Engineer: Asp61 catches the eye first on this target: a negatively charged helix residue within reach of several side chains of the binder. The target is a bacterial MobA/MobL family protein, possibly a single domain of it, and the binder is a nanobody. Numbers run sequentially along each chain, not by an antibody scheme.
Target sequence: MAIYHLNASVISRSAGRSVTAAAAYRAAEKIYDERTGQTFDYTRKSGVDATIILAPAHVPDWVNSRALLWNEVEKVEKRKDSQLAREIDLAIPVELNNFQKQKLVSEFVNEQFVELGMVADVAFHH
Starting nanobody: DVQLVESGGGLVQPGGSLRLSCAASPSTVSSNAWAWYRQGPGEQRELVAVILVSGNTTYADSVKGRFTISRDNAKNMVYLLMSNLRPEDTAVYYCNRFARGPWGQGTQVTVSS

A model of the two together, with the target as the first chain:
């Protein structure tokens, strides 16, 4: 039993959230939000071991840029109450090394999301 | 669509070394995570090594310390340097953008005395 716990939630503008802020926070990165002109800077956040964007094989490489990906999502969603993304948290065994974590999570994300045509932005936290 | 061409395989004696190469087009090596996989006869394809966009690398325990994944962004190439090869390393080796299909034809590595 490799994956112990899963939490899911929806990111929406009506709840005062944005996908660029969420992506920047989870990845401990700095992202300029083109829609609002705000910069979300979480580069001082600790605990992020690695990040990776997983996407279907046919999807162009620009989706691998976290800033481009999530700014495009923010841009194409016009409504205030739009559900922009789903945020999912996974608990995995602490005894796994980074290779094992990357293998386990990528297989799960591929099987559950990417094979259904979704793009997933993954951050590994300790 | 991305085309993947693996090369550099061959027949080598135990303890020997090989460098595998992966050419990917039109995908840009620097903007993706890359991985090497291998598949022995009658076995499932297994992940061997990963290099993330950041340059961070990880390895399966069976190859750690013997194999090195790397990339050359200027040449748009991904590599797997294999040293101290063992008979159990015999397999077809595949490169791919990490966790994505489709697969190339791979390159055969045979370690035999």
């Amino acid at each position: 039993m490799a994956i112990y716990h899963l939490n899911a939630s929806v990111i929406s503008r009506s709840a005062g959230r944005s996908v660029t802020a969420a992506a920047a926070y989870r990845a401990a990165e700095k992202i300029y939000d083109e829609r609002t002109g705000q910069t979300f800077d979480y580069t001082r956040k600790s605990g992020v071991d690695a990040t990776i964007i997983l996407a279907p094989a046919h999807v162009p490489d620009w989706v691998n840029s976290r800033a481009l990906l999530w700014n495009e999502v923010e841009k194409v969603e016009k409504r205030k109450d739009s559900q922009l993304a789903r945020e999912i948290d996974l608990a995995i065994p602490v005894e796994l090394n980074n290779f094992q974590k990357q293998k386990l999570v990528s297989e799960f994300v591929n099987e559950q999301f990417v094979e259904l045509g979704m793009v997933a932005d993954v951050a590994f936290h300790h | 669509d991305v085309q993947l061409v693996e090369s550099g395989g061959g027949l080598v004696q135990p303890g020997g070394s090989l460098r595998l190469s992966c050419a990917a087009s039109p995908s840009t090596v620097s903007s993706n995570a890359w991985a090497w996989y291998r598949q022995g006869p009658g076995e499932q394809r297994e992940l061997v090594a990963v290099i993330l966009v950041s340059g961070n690398t990880t390895y399966a325990d069976s190859v750690k310390g013997r194999f090195t994944i790397s990339r050359d962004n200027a040449k748009n190439m991904v590599y797997l340097l294999m040293s101290n090869l063992r008979p159990e390393d015999t397999a077809v080796y595949y490169c791919n953008r990490f966790a994505r299909g489709p697969w190339g034809q791979g390159t055969q590595v045979t370690v035999s005395s």

Analyst: Both the complexes and the verdicts on binding are computed, read from predicted structures and the scores of their interfaces; nothing here is measured. In the starting model, the nanobody's Ser27, Asn32 and Arg97 reach the target's Asp61 with their side chains, and Thr28 does so through its backbone. Nearby, Ala33, Leu52 and Phe98 cover the target's Ile52, while Leu47, Thr58 and Ala60 sit against its Phe99. Arg100 lies along the target's Ala55.

Engineer: The first step makes three substitutions: threonine in place of Ser31 in CDR1, and leucine in place of Val50 with asparagine in place of Tyr59, both in CDR2. How does it fare?

Analyst: Predicted affinity decreases, so the parent sequence stays. Thr31 keeps the backbone hydrogen bond to the target's Asn64 that Ser31 makes. Leu50 now lies against Gln102, where Val50 only grazes it and Phe99, and Asn59 touches Phe99 as lightly as Tyr59 does. Meanwhile Thr58 loses its hydrogen bond to Gln102, and Phe98 its packing there. The larger Leu50 may be crowding Gln102, but the three changes can't be separated.

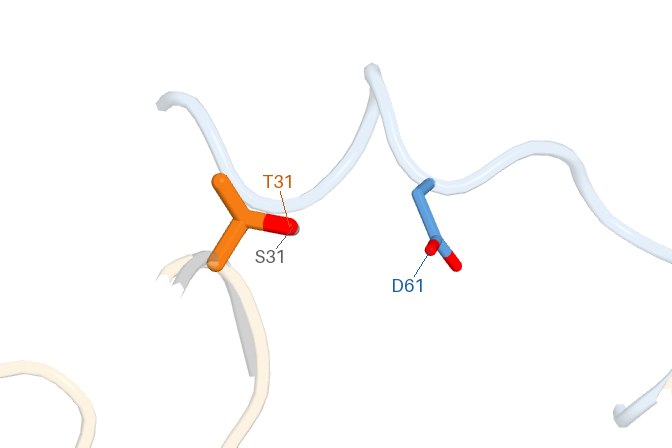
Threonine in place of Ser31, with the old side chain in gray, the new one in orange and the target's Asp61 in blue. In every panel, a dashed line is a polar contact in that particular model; the discussion ignores those that don't recur across predictions.

Engineer: Next come lysine in place of Thr28 and leucine in place of Ser31, both in CDR1, plus phenylalanine in place of Gly101 in CDR3.

Analyst: This one outperforms the parent sequence in silico and replaces it. Lys28 keeps the backbone hydrogen bond to Asp61. Leu31 packs against Asn64 instead of bonding to it through its backbone, and Phe101 covers Ala57, which Gly101 hardly meets. Asn32 moves from Asp61 to Ile53, bonding to its backbone, and also packs on Asn64. Arg97 gives up its bond to the backbone of Ala57. The added nonpolar surface probably helps, though no single substitution can claim the gain.

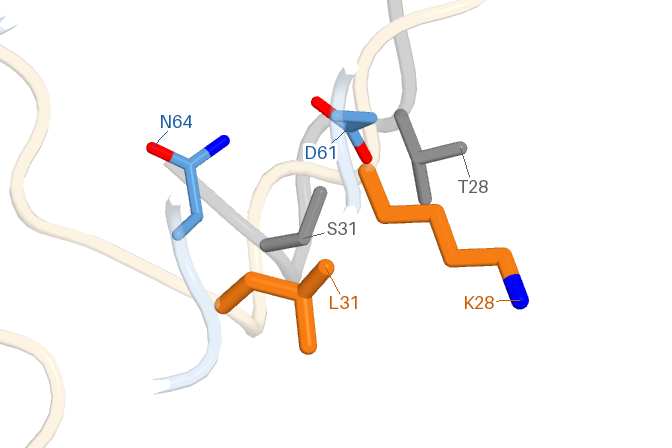
Leucine in place of Ser31 and lysine in place of Thr28, near the target's Asp61 and Asn64.

Engineer: Now a single substitution in CDR2: isoleucine in place of Val50.

Analyst: Predicted affinity holds level, and the parent sequence is kept. Val50 packs on the target's Phe99; Ile50 does the same and also reaches Gln102. The two side chains are both nonpolar and close in size, which likely explains the small effect.

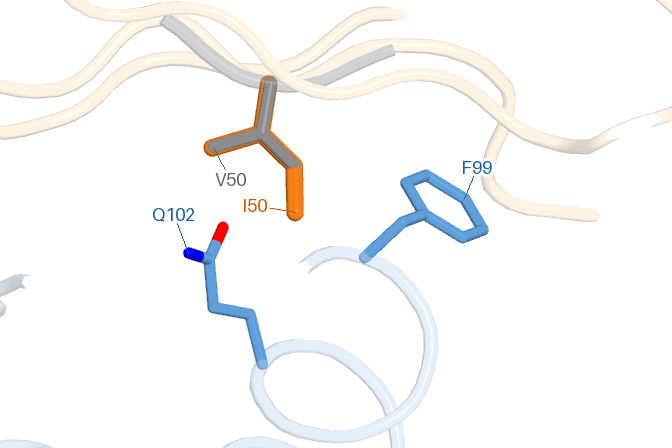
Isoleucine in place of Val50, beside the target's Phe99 and Gln102.

Engineer: Then three together: methionine in place of Leu31, asparagine in place of Leu52 in CDR2, and asparagine in place of Arg100 in CDR3.

Analyst: By the score it is a tie, so nothing is carried forward. Met31 still packs on Asn64 and adds Ser65. Asn52 swaps packing on Ala50 and Ile52 for a hydrogen bond to Gln102. Arg100 packs on Ala55, Asn110 and Val114; Asn100 packs on Leu54 and Ala55 and hydrogen-bonds to Asn110 and the backbone of Ala55. Perhaps the new polar contacts make up for the lost packing, but gains and losses among the three could also cancel.

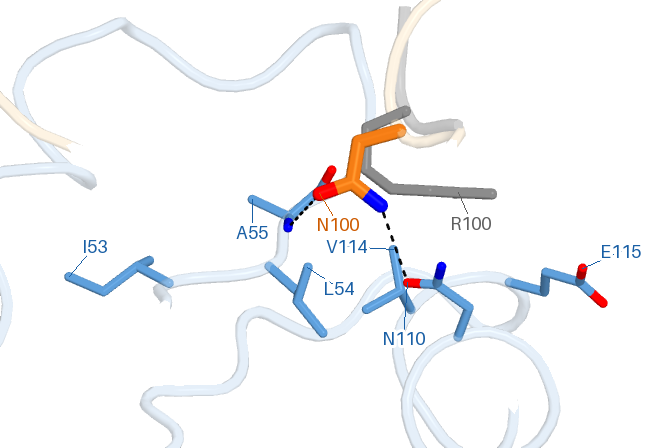
Asparagine in place of Arg100, with the target's Ile53, Leu54, Ala55, Asn110, Val114 and Glu115.

Engineer: Another trio: isoleucine in place of Leu31, serine in place of Asn56 in CDR2, and glycine in place of Arg100.

Analyst: Predicted affinity decreases sharply, and the parent sequence stands. Ile31 packs on Asp61 rather than Asn64. Position 56 has no lasting contact with the target before or after. Gly100 leaves Ala55, Asn110 and Val114 uncovered, as expected of a residue with no side chain. Ser27 and Lys28 also lose their bonds to Asp61, and Asn32 its bond to the backbone of Ile53. The emptied position 100 is a likely contributor, not a proven one.

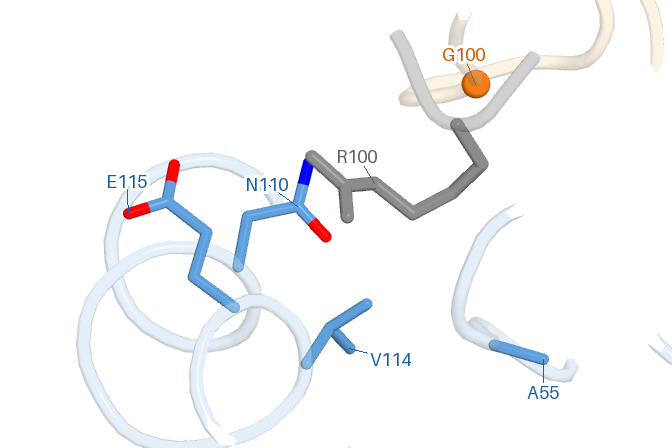
Glycine in place of Arg100, with the target's Ala55, Asn110, Val114 and Glu115.

Engineer: What about lysine in place of Asn32 in CDR1, on its own? It would bring a positive charge close to Asp61.

Analyst: It is far inferior by the score, so Asn32 stays. Lys32 does form a salt bridge with Asp61 and still packs on Asn64. But Asn32's hydrogen bonds to Asn64 and to the backbone of Ile53 are gone, as are the bonds from Ser27 and Lys28 to Asp61. One attractive charge pair apparently doesn't repay that lost network.

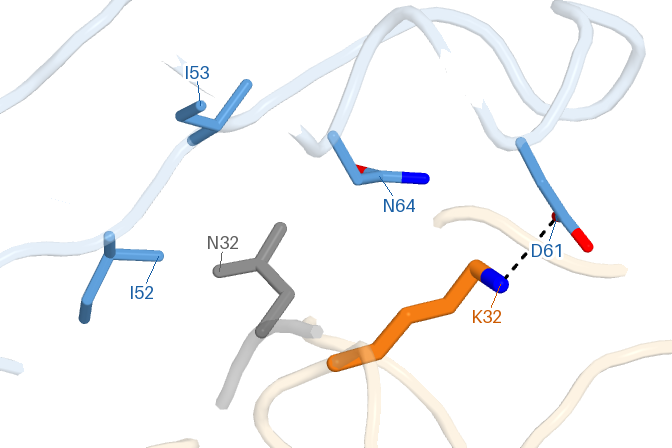
Lysine in place of Asn32, near the target's Ile52, Ile53, Asp61 and Asn64.

Engineer: The next step puts tyrosine in place of Arg97 in CDR3.

Analyst: Predicted affinity drops steeply; the parent sequence remains. Arg97 hydrogen-bonds to the target's Asn64. With Tyr97 the model finds no trustworthy placement, so there are no new contacts to read. Tyrosine lacks arginine's positive charge, a plausible handicap so close to Asp61.

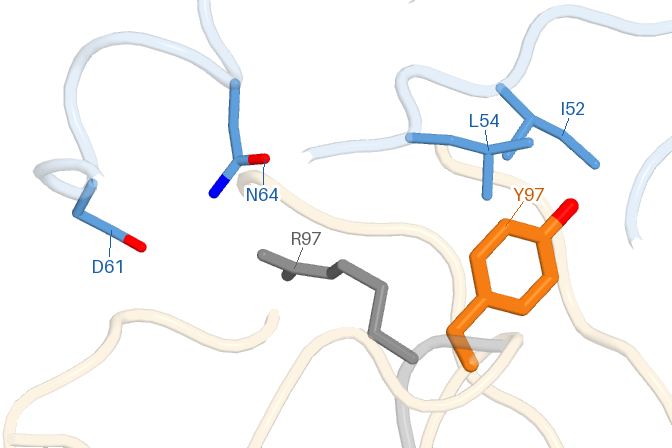
Tyrosine in place of Arg97, laid onto the earlier design's pose, with the target's Ile52, Leu54, Asp61 and Asn64.

Engineer: And phenylalanine in place of Arg100, also in CDR3?

Analyst: This underperforms badly in silico and is dropped. Arg100 lies across Ala55, Asn110 and Val114, whereas the Phe100 variant yields no dependable complex. Phenylalanine can pack, but its side chain can't hydrogen-bond, which may matter beside the polar Asn110.

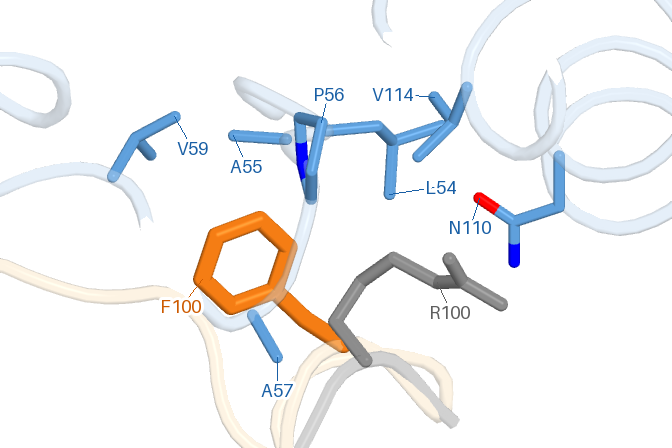
Phenylalanine in place of Arg100, laid onto the earlier design's pose, with the target's Leu54, Ala55, Pro56, Ala57, Val59, Asn110 and Val114.

Engineer: Three more at once: leucine in place of Pro26 in CDR1, then valine in place of Thr58 and tryptophan in place of Tyr59, both in CDR2.

Analyst: Predicted affinity falls a long way, and the parent sequence is retained. Pro26 and Tyr59 make only light contact, with Asp61 and Phe99 respectively. Thr58 does more, packing on Asn98 and Phe99 and hydrogen-bonding to Gln102. The variant's binding arrangement can't be predicted with confidence. Valine can't replace threonine's hydrogen bond, a possible factor, but the trio can't be untangled.

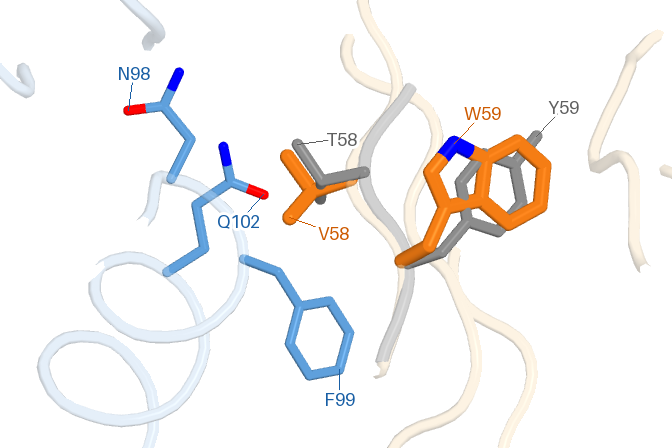
Valine in place of Thr58 and tryptophan in place of Tyr59, laid onto the earlier design's pose, with the target's Asn98, Phe99 and Gln102.

Engineer: Back to the edge of CDR1, with tyrosine in place of Ser27.

Analyst: It is inferior by the score, so Ser27 stays. Ser27 hydrogen-bonds to Asp61; Tyr27 only brushes Asp61 and Ala57. Around it, Asn32 lets go of Ile53 and bonds to Asp61 instead, and Leu31 trades its packing on Asn64 for a backbone hydrogen bond. The bulk of tyrosine probably disturbs this small, polar spot.

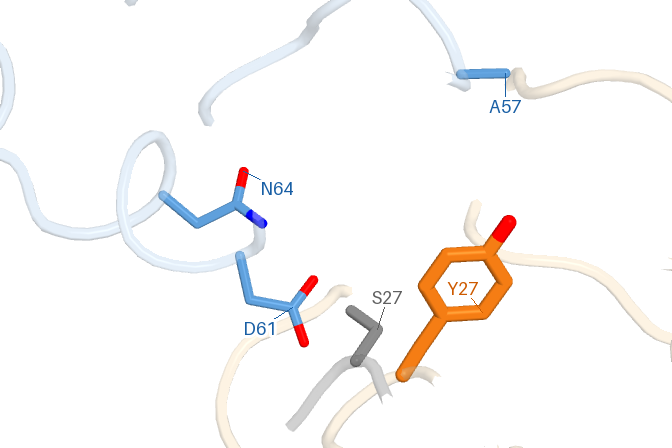
Tyrosine in place of Ser27, near the target's Ala57, Asp61 and Asn64.

Engineer: Now tyrosine in place of Phe101 in CDR3, which adds one hydroxyl group.

Analyst: Predicted affinity increases, and this becomes the parent sequence. Phe101 packs on Ala57; Tyr101 gives that up for a hydrogen bond to Asn64. The hydroxyl is the only difference between the two side chains, so a polar partner at Asn64 seems to be worth more here than the packing.

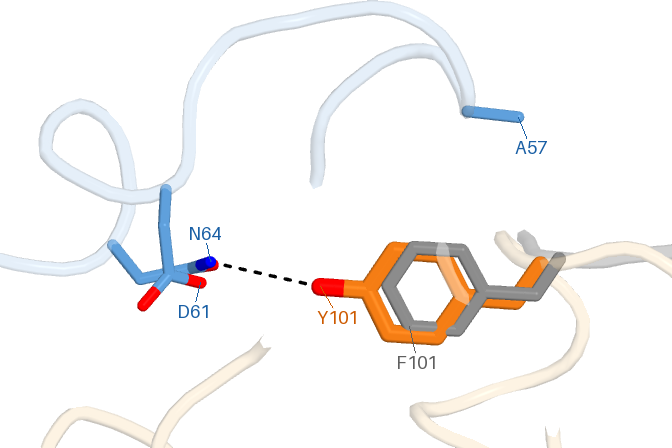
Tyrosine in place of Phe101, near the target's Ala57, Asp61 and Asn64.

Engineer: Glutamine in place of Leu52, in CDR2?

Analyst: The variant underperforms in silico, and Leu52 is kept. Leu52 packs on Ala50 and Ile52. Gln52 keeps Ala50, loses Ile52, and gains hydrogen bonds to Gln102 and the backbone of Thr51. Arg100 also shifts, leaving Leu54 and Asn110. A polar chain is probably a poor match for Ile52, although asparagine at this position came out level in company with two other substitutions.

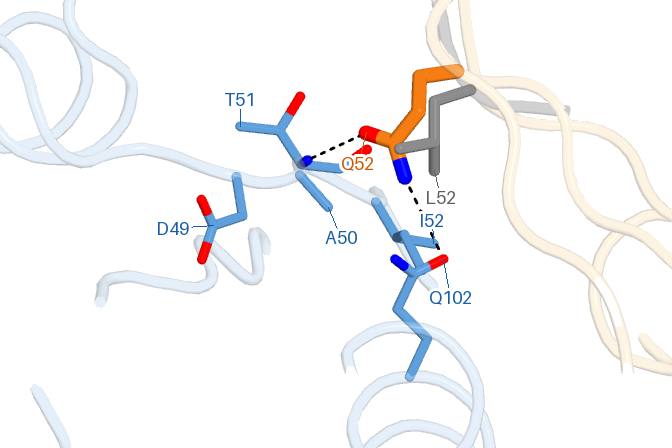
Glutamine in place of Leu52, with the target's Asp49, Ala50, Thr51, Ile52 and Gln102.

Engineer: Then phenylalanine in place of Thr58, alone.

Analyst: Predicted affinity decreases by a wide margin; Thr58 remains. Phe58 still packs on Asn98 and Phe99 and now on Gln102 too, but the hydrogen bond to Gln102 is gone. Farther away, Leu31 and Asn32 stop packing on Asn64, and Arg100 loses a salt bridge with Glu115. More packing at position 58 doesn't compensate; the ring may simply be too large for the spot.

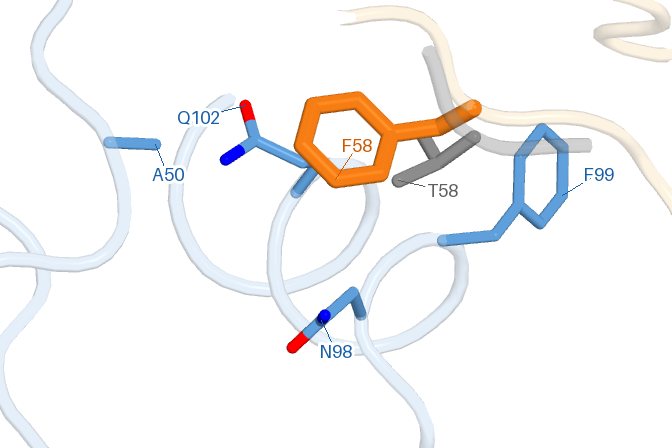
Phenylalanine in place of Thr58, with the target's Ala50, Asn98, Phe99 and Gln102.

Engineer: Another combination: aspartate in place of Leu31, isoleucine in place of Val50, and lysine in place of Arg97.

Analyst: Its score is lower, so the parent sequence is unchanged. Asp31 hardly meets Asn64, where Leu31 packs. Ile50 again adds Gln102 to Phe99. Lys97 keeps the hydrogen bond to Asn64 and gains one to the backbone of Ile53, while Asn32 loses its own contacts with Ile53. A negative charge at position 31, near Asp61, is a reasonable suspect, but the combination doesn't isolate it.

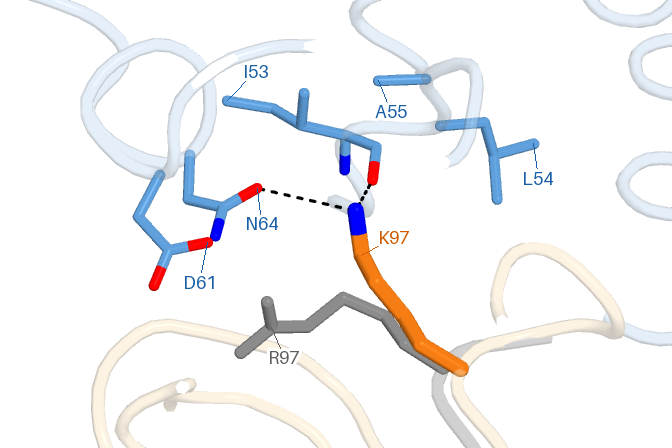
Lysine in place of Arg97, with the target's Ile53, Leu54, Ala55, Asp61 and Asn64.

Engineer: Position 27 again, this time histidine in place of Ser27.

Analyst: Predicted affinity decreases, and serine stays. His27 barely reaches Asp61, losing the hydrogen bond. As with tyrosine, Asn32 leaves Ile53 for Asp61, and Leu31 stops packing on Asn64. Histidine is also much larger than serine, so size again looks like the likeliest problem.

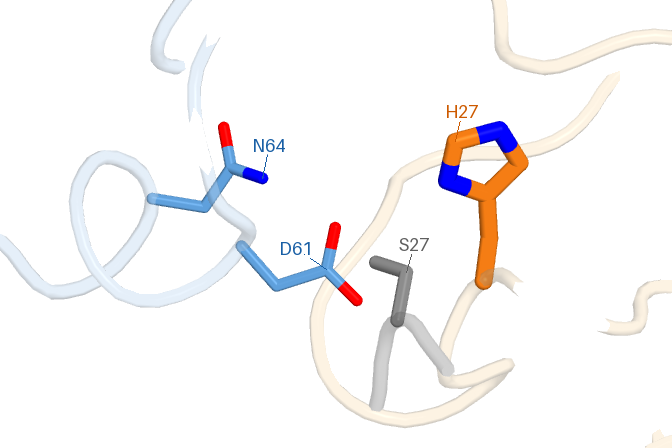
Histidine in place of Ser27, near the target's Asp61 and Asn64.

Engineer: And arginine in place of Ser27, with a full positive charge to offer Asp61?

Analyst: Still inferior to the parent sequence by the score. Arg27 does form the salt bridge with Asp61, and it hydrogen-bonds to the backbones of Ala57 and Val59. Yet Asn32 again leaves Ile53, and Leu31 again stops packing on Asn64. Since even a well-connected large residue loses out, the disturbance to its neighbors may matter more than the contact with Asp61.

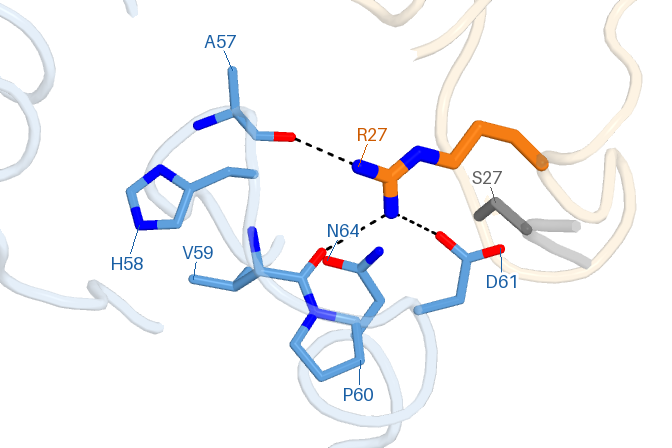
Arginine in place of Ser27, with the target's Ala57, His58, Val59, Pro60, Asp61 and Asn64.

Engineer: Three at once: tyrosine in place of Lys28, asparagine in place of Leu31, and tryptophan in place of Phe98 in CDR3.

Analyst: Predicted affinity collapses, and the parent sequence holds. Lys28 bonds to Asp61 through its backbone, Leu31 packs on Asn64, and Phe98 packs on Ile52, Leu54 and Ser106, with a backbone hydrogen bond to Asn110. The model can't place the variant reliably. Tryptophan may be too big where Phe98 fits, but the blame can't be assigned.

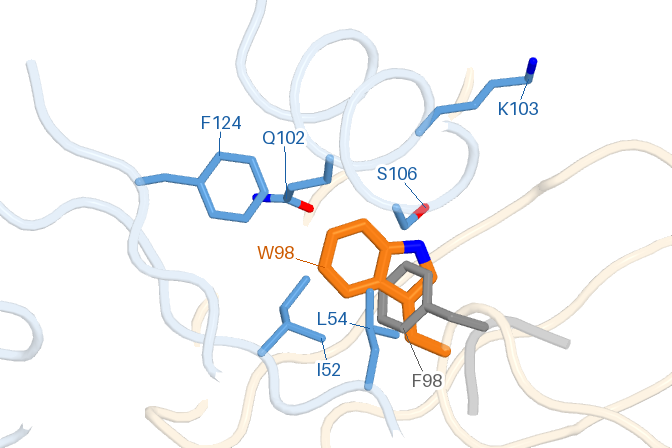
Tryptophan in place of Phe98, laid onto the earlier design's pose, with the target's Ile52, Leu54, Gln102, Lys103, Ser106 and Phe124.

Engineer: Phenylalanine in place of Tyr59, in CDR2, removes a hydroxyl.

Analyst: The score barely distinguishes the two, so the parent sequence is kept. Both Tyr59 and Phe59 touch Phe99 only lightly, so the hydroxyl probably has little to do. Elsewhere, Arg100 gains a hydrogen bond to Asn110, and Tyr101 exchanges its bond to Asn64 for packing on Ala57.

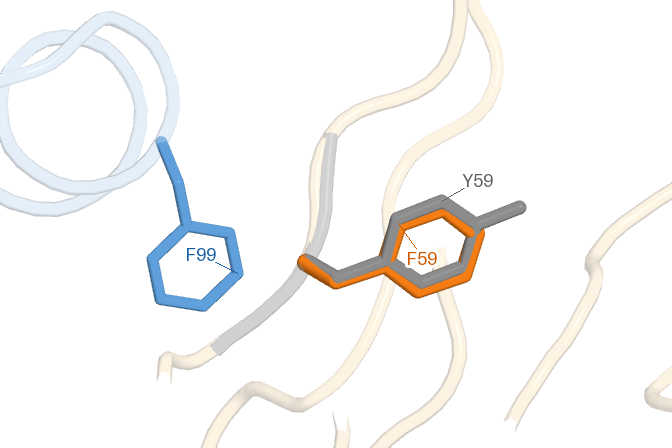
Phenylalanine in place of Tyr59, beside the target's Phe99.

Engineer: Next, asparagine in place of Leu31, lysine in place of Asn32, and asparagine in place of Thr58.

Analyst: This is far inferior by the score and isn't carried forward. No credible complex emerges, so the packing of Leu31, the bonds of Asn32 to Asn64 and Ile53, and the grip of Thr58 on Gln102 have no readable replacements. Lysine at position 32 also does very poorly alone, which makes it the leading suspect, without clearing the other two.

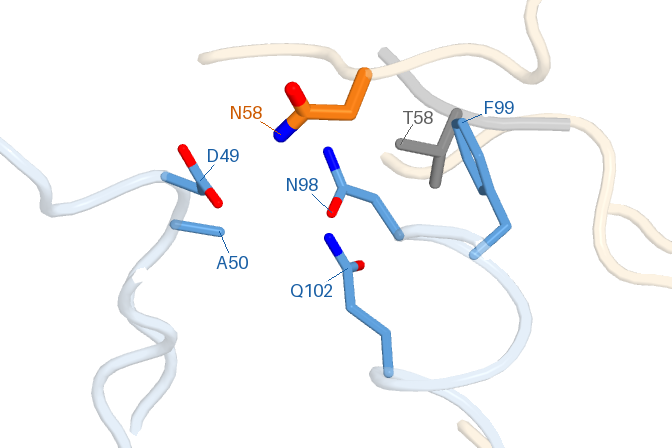
Asparagine in place of Thr58, with the target's Asp49, Ala50, Asn98, Phe99 and Gln102.

Engineer: Which sequence comes out on top, then?

Analyst: The one carrying lysine in place of Thr28, leucine in place of Ser31 and tyrosine in place of Gly101. It outperforms the starting nanobody in silico, with a confidently predicted interface.
Best design: DVQLVESGGGLVQPGGSLRLSCAASPSKVSLNAWAWYRQGPGEQRELVAVILVSGNTTYADSVKGRFTISRDNAKNMVYLLMSNLRPEDTAVYYCNRFARYPWGQGTQVTVSS

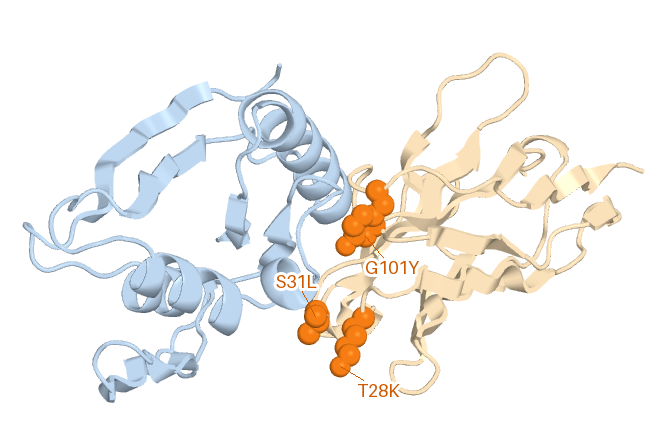
The whole final complex, with the target in pale blue, the binder in pale orange and the side chains that differ from the start as orange spheres.

Engineer: So what does this target want from a binder?

Analyst: The predictions favor a small serine at position 27, facing Asp61: tyrosine, histidine and arginine all score worse. They favor asparagine at 32, bonding to Asn64 and the backbone of Ile53; lysine there is very costly, even with its salt bridge. Adding positive charge near Asp61 is therefore no sure gain.

In CDR2, Thr58 suits Gln102 and Phe99, and phenylalanine is a poor substitute. Leucine at 52 fits Ile52 better than glutamine does, though asparagine is tolerated in one combination. Positions 50 and 59 are more forgiving, accepting isoleucine and phenylalanine respectively at no predicted cost.

In CDR3, Arg97 is best left alone: tyrosine is predicted to be ruinous, and lysine appears only in a weaker combination. Position 100 wants a side chain that can hydrogen-bond. Arginine serves, asparagine holds level in company, phenylalanine fails, and glycine appears only in a failing trio. At 101, tyrosine beats phenylalanine, apparently through Asn64.

Leucine at 31 and lysine at 28 belong to the best design, but their separate contributions remain unknown. So does the effect of tryptophan at 98, seen only in a failing trio. The general advice is to match the nonpolar patches at Ile52 and Phe99, keep the hydrogen bonds around Asn64 and Ile53 intact, and be wary of bulk at positions 27 and 58.